# Mutating a minibinder against a Burkholderiales DUF2846 domain-containing protein

Target sequence: MKKLFRALLISAGAALVATGCASGPQYKDVASAIPTLAADHGRIYFFRSSNFGGAAIQPEIKLNDKVVGRSVPGGFFFIDEMPGEYTVSTSTEVKRNIKFMLHAGDTKYVRTSVSMGLLVGRVTPTLDDPETAPQEVEQLTYTGTPISPAAK

Starting minibinder: HHHISPEEAAAFGEMMKQVAQRQAEAADEGDGELSIEQLVEVMLEKLEENGLSFEGWAEYAKVDPYLRAKLNKPKFQEFLRLLRQKWEEAQAQ

The site includes a hydrophobic target loop, Met116 to Val120, whose Leu118 and Leu119 rest against nonpolar side chains from several binder helices. The binder's first helix also reaches target Val94 and Lys95. All structures and outcomes here are computed, and none rests on measured binding.

## 1. Mutant p.Phe79Met

Should p.Phe79Met be made, recognition of the target is predicted to deteriorate. Binder Phe79, in helix 5, lies against target Leu118 and Leu119. The mutant has no reliable pose, but flexible methionine may support these leucines less well than a rigid ring.

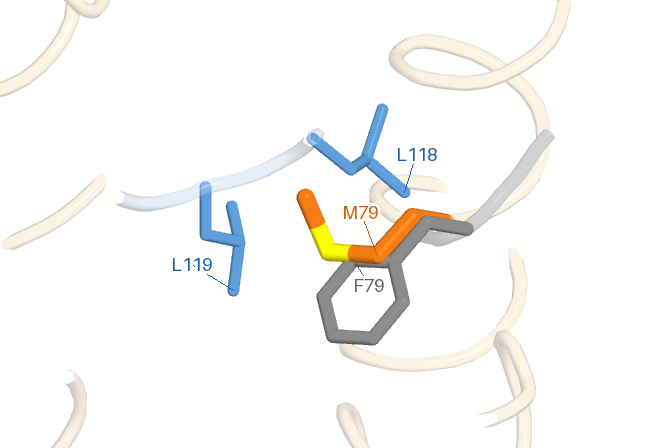
The p.Phe79Met site, with the old side chain gray, the new one orange, and target Leu118 and Leu119 blue. Here and below, any dashes link polar atoms that lie close in one sampled model; the text follows the consensus of the predictions, so the two can differ.

## 2. Mutant p.Lys70Gly

Compared with the running best, the binder carrying p.Lys70Gly shows a predicted gain in affinity, and the mutation is kept. In helix 4, binder Lys70 touches target Leu118 and hydrogen-bonds to the target's Gly117 backbone; glycine does neither.

The pose shifts: binder Ala24 and Ala27 meet target Ser91 and Val94, respectively, and binder Asp28 pairs with target Lys62, while binder Tyr66 leaves target Ile57. Removing a long side chain may let the whole binder settle better.

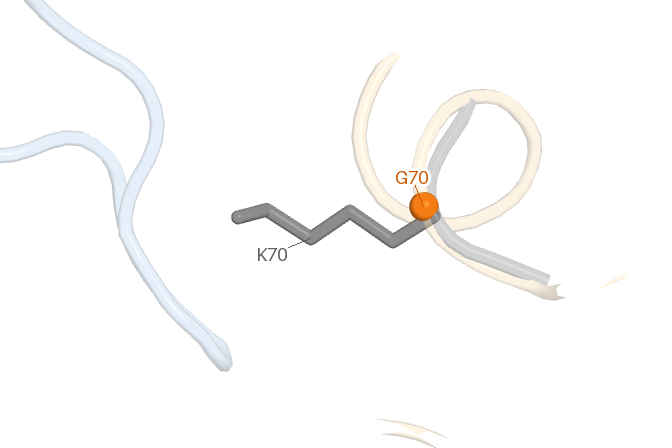
The p.Lys70Gly site, with the old binder laid onto the new pose.

## 3. Mutant p.Gly32Leu/p.Leu67Phe/p.Lys73Gln

This combination is expected to weaken binding. Binder loop residue Gly32 shares a backbone hydrogen bond with target Lys95, binder Leu67 contacts target Leu119, and binder Lys73 grazes target Met116. The mutant cannot be placed reliably; a stiffer loop or crowding by phenylalanine could be responsible.

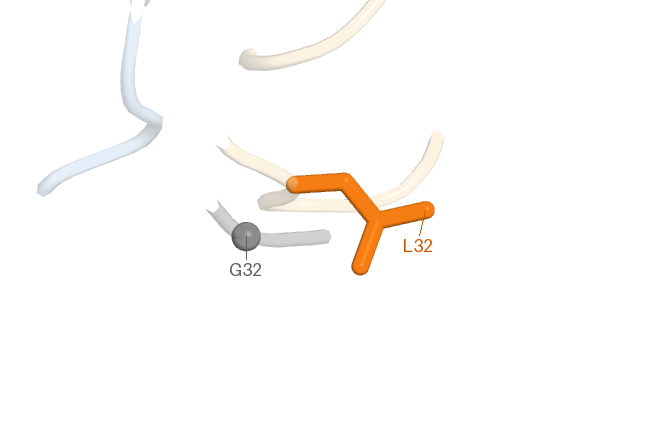
The p.Gly32Leu site, with the mutant laid onto the earlier pose.

## 4. Mutant p.Ala20Asn/p.Lys75Glu

When p.Ala20Asn/p.Lys75Glu is modeled, the complex is destabilized. Binder Ala20, in helix 1, sits against target Val120, while binder Lys75 only brushes target Leu118. No dependable pose emerges. Polar asparagine may suit the valine poorly, though the charge reversal could also matter.

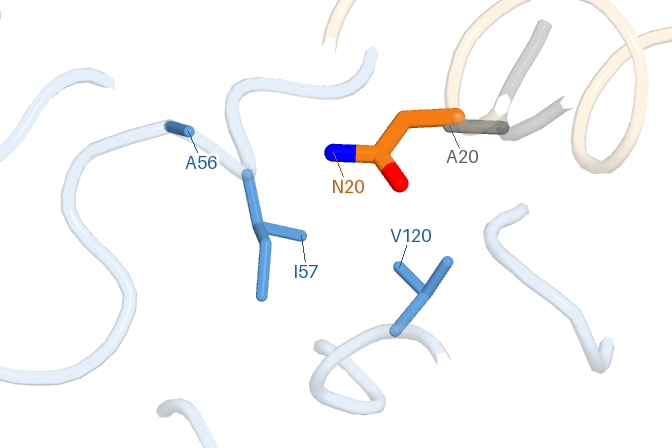
The p.Ala20Asn site with target Ala56, Ile57 and Val120.

## 5. Mutant p.Asp31Thr/p.Glu33Asp/p.Leu67Tyr

Should these mutations be made, recognition is predicted to worsen. Binder loop residues Asp31 and Glu33 lose their respective salt bridges to target Lys95 and Arg122, plausibly because threonine is uncharged and aspartate has less reach. Binder Leu34 also loses its backbone bond to target Glu93. Gains such as a hydrogen bond from binder Tyr67 to the target's Leu119 backbone apparently fail to compensate.

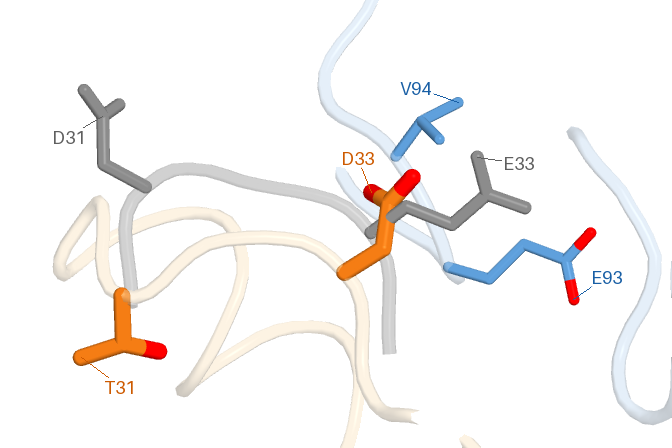
The p.Asp31Thr/p.Glu33Asp sites with target Glu93 and Val94, the old binder laid onto the new pose.

## 6. Mutant p.Ala24Val/p.Glu33Arg

Against the running best, this mutant shows a large loss of predicted affinity. Binder Ala24 nestles against target Ser91 and shares a backbone hydrogen bond with target Thr92, while binder Glu33 pairs with target Arg122. The new pose is uncertain, but valine could crowd the first spot and arginine bring repulsion to the second.

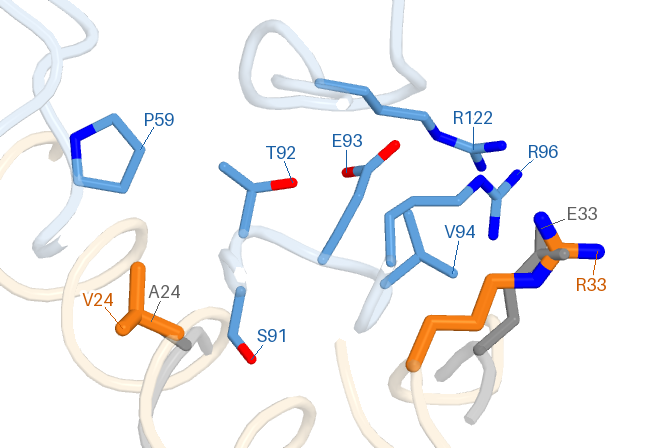
The p.Ala24Val/p.Glu33Arg mutant laid onto the earlier pose, near target Ser91 to Val94 and Arg122.

## 7. Mutant p.Asp28Asn/p.Leu67Val

This pair is expected to weaken binding greatly. Binder Asp28, in helix 1, forms salt bridges with target Lys62 and Lys95, which neutral asparagine cannot do. Valine also shortens the helix 4 side chain facing target Leu119. Either change may contribute, and there is no trustworthy pose to inspect.

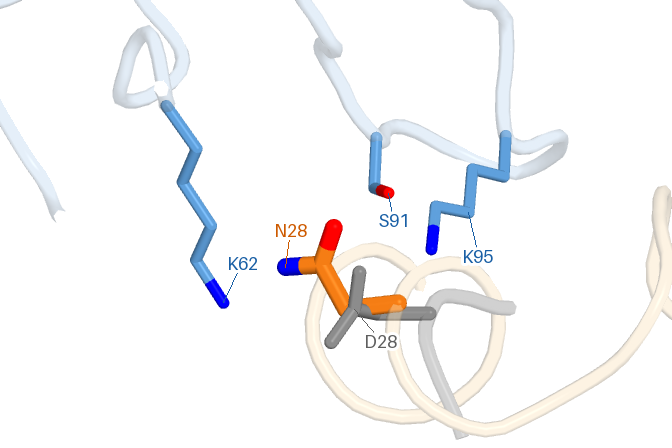
The p.Asp28Asn site laid onto the earlier pose, with target Lys62, Ser91 and Lys95.

## 8. Mutant p.Met16Leu/p.Gln23Ala/p.Ala27Thr

When these helix 1 mutations are modeled, the complex is stabilized, and the mutant becomes the running best. Binder Thr27 keeps alanine's contact with target Val94, reaches target Lys95 and hydrogen-bonds to the target's Thr92 backbone. Binder position 23 trades packing against target Glu93 for light contact with target Thr92 and Val120, while position 16 still skims target Leu119. This comparison alone cannot say which mutation helps.

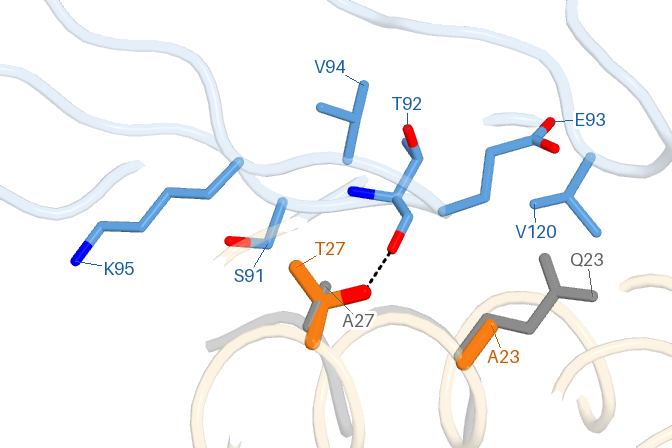
The p.Gln23Ala/p.Ala27Thr sites with target Ser91 to Lys95 and Val120, the old binder laid onto the new pose.

## 9. Mutant p.Thr27Ala/p.Leu67Gln

Should p.Thr27Ala/p.Leu67Gln be made, recognition is expected to deteriorate. Binder Ala27 retains target Val94 but gives up target Thr92 and Lys95. Binder Gln67 gains a hydrogen bond to the target's Leu119 backbone, yet a polar amide may be costly in such nonpolar surroundings. The two effects cannot be separated here.

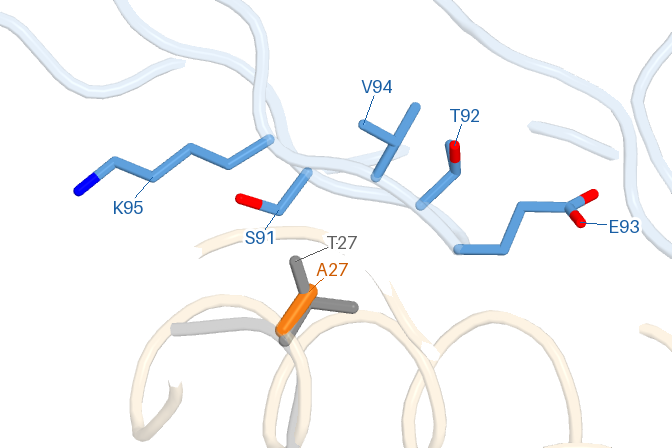
The p.Thr27Ala site with target Ser91 to Lys95.

## 10. Mutant p.Leu16Met/p.Thr27Ala

Relative to the running best, this mutant shows a predicted gain in affinity and is carried forward. Binder Met16 rests against target Leu119, and binder Ala27 against target Glu93 and Val94. Binder Asp28 and Asp31 recover salt bridges to target Lys95 that are lost in mutant 8.

Both mutations restore starting residues, so only p.Gln23Ala separates this design from mutant 2. That isolates it as a favorable change.

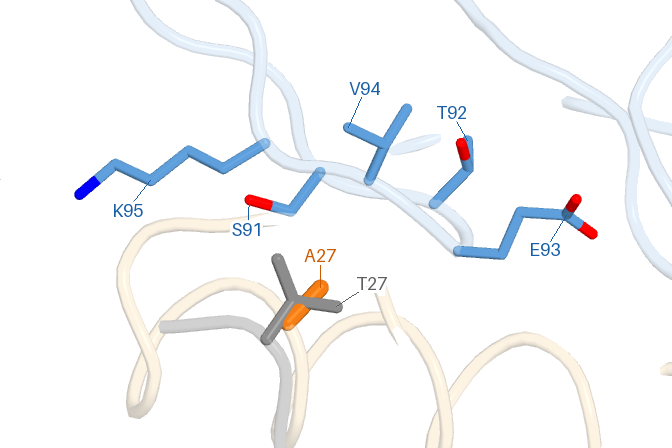
The p.Thr27Ala site beside target Ser91 to Lys95.

## 11. Mutant p.Ala10Leu

The p.Ala10Leu mutation is expected to weaken binding. Neither residue at this helix 1 position holds a lasting contact with the target, so the contacts do not explain the result.

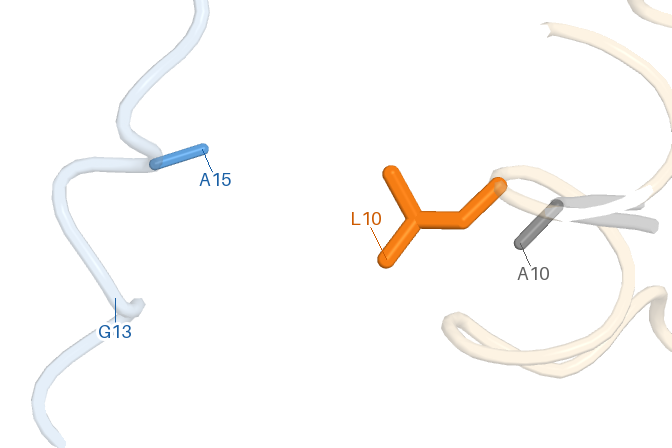
The p.Ala10Leu site with target Gly13 and Ala15.

## 12. Mutant p.Ala27Trp

When p.Ala27Trp is modeled, the complex is strongly destabilized. Tryptophan reaches target Thr92, Val94 and Lys95, just as threonine does. However, binder Ala24 loses its backbone bond to target Thr92, and binder Asp28 its salt bridge to target Lys62. The bulky ring probably pushes its neighbors away from their partners.

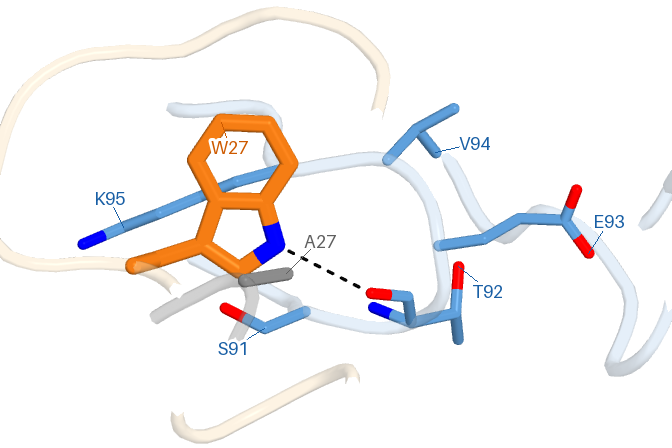
The p.Ala27Trp site with target Ser91 to Lys95.

## 13. Mutant p.Ala24Leu

Should p.Ala24Leu be made, recognition is predicted to deteriorate sharply. Binder Ala24 fits against target Ser91 and Thr92, close enough for the backbones to hydrogen-bond. Leucine yields no convincing pose. Like the valine in mutant 6, it seems too large for the space.

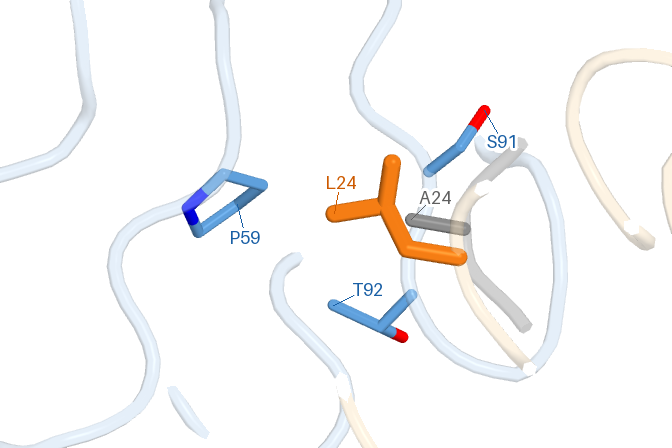
The p.Ala24Leu site with target Pro59, Ser91 and Thr92.

## 14. Mutant p.Asp31Ala/p.Leu34Tyr/p.Phe76Tyr

Compared with the running best, this mutant shows a large loss of computed affinity. Beforehand, binder Asp31 pairs with target Lys95, binder Leu34 shares a backbone bond with target Glu93, and binder Phe76 contacts target Leu118. Afterward the pose is unresolved. Lost charge, added loop bulk and a buried hydroxyl are all possible causes.

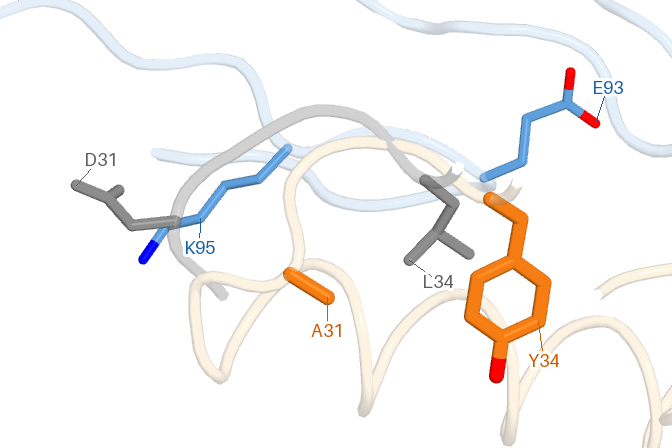
The p.Asp31Ala/p.Leu34Tyr sites with target Glu93 and Lys95.

## 15. Mutant p.Ala26Leu/p.Leu39Thr

These mutations are expected to weaken binding. Binder position 26 has no stable target partner either way, and Thr39, in binder helix 2, retains leucine's contacts with target Leu118 and Leu119. Smaller, more polar threonine may cover them less well, though the contacts alone reveal no cause.

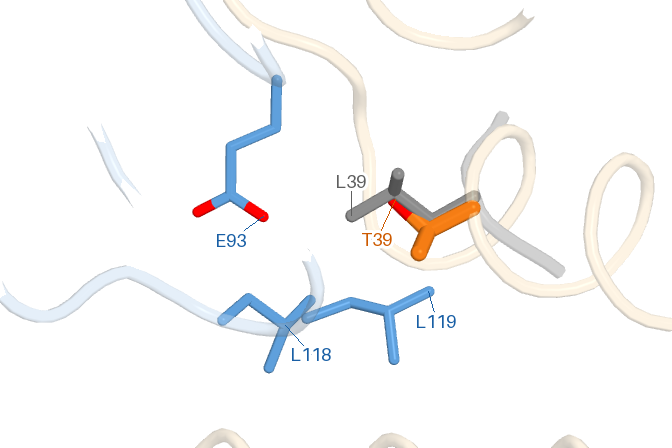
The p.Leu39Thr site with target Glu93, Leu118 and Leu119.

## 16. Mutant p.Asp31Trp/p.Tyr60Trp/p.Tyr66Ala

When this combination is modeled, the complex is destabilized. Binder Tyr66, in helix 4, lies against target Met116, Val120 and Gly121 and hydrogen-bonds to the target backbone at Gly117 and Gly121; alanine keeps none of this. Binder Trp31 forfeits the salt bridge to target Lys95, while position 60 stays out of steady contact. Either loss could account for the outcome.

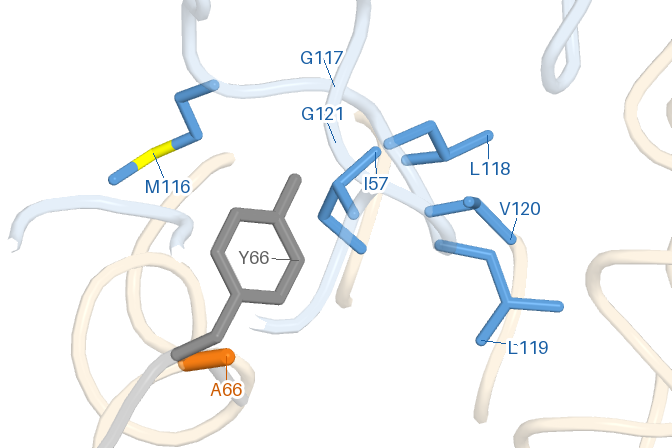
The p.Tyr66Ala site with target Ile57 and Met116 to Gly121.

## The overall best and what the target favors

The best design is mutant 10, which carries p.Gln23Ala/p.Lys70Gly relative to the start. It is predicted to bind far better, with a confidently modeled interface.

Final sequence: HHHISPEEAAAFGEMMKQVAQRAAEAADEGDGELSIEQLVEVMLEKLEENGLSFEGWAEYAKVDPYLRAGLNKPKFQEFLRLLRQKWEEAQAQ

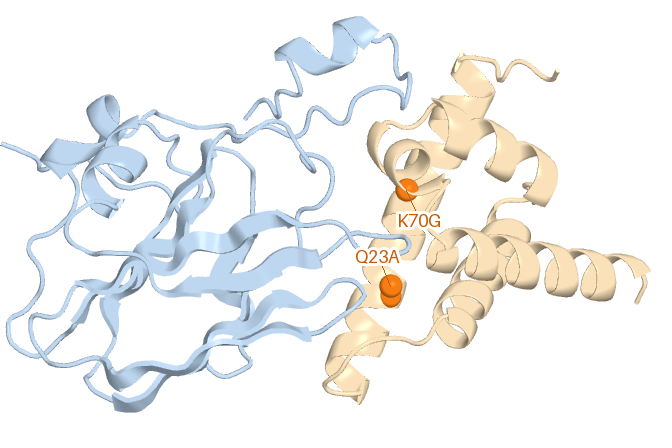
The final complex, with the target pale blue, the binder pale orange, and side chains that differ from the start as orange spheres.

The predictions favor a nonpolar pocket around target Leu118 and Leu119, built from binder Met16, Ile36, Leu39, Met43, Trp57, Phe76 and Phe79. Binder Ala20 meets target Val120, and binder Tyr66 offers the same loop both a ring and hydrogen bonds.

Along target Ser91 to Lys95, they favor a close approach, with small residues at binder positions 23, 24 and 27 and backbone hydrogen bonds from binder Ala24, Gly32 and Leu34. Acidic binder residues Asp28, Asp31 and Glu33 complement the target's Lys62, Lys95 and Arg122. At binder position 70, glycine is preferred to lysine despite making no steady contact.

The clearest changes to avoid are bulk at binder positions 24 and 27, methionine at 79 and leucine at 10. Designs that alter those acidic residues or replace binder Leu67 also fare worse, though always alongside other mutations. Throughout, a new contact is best judged together with what its neighbors lose.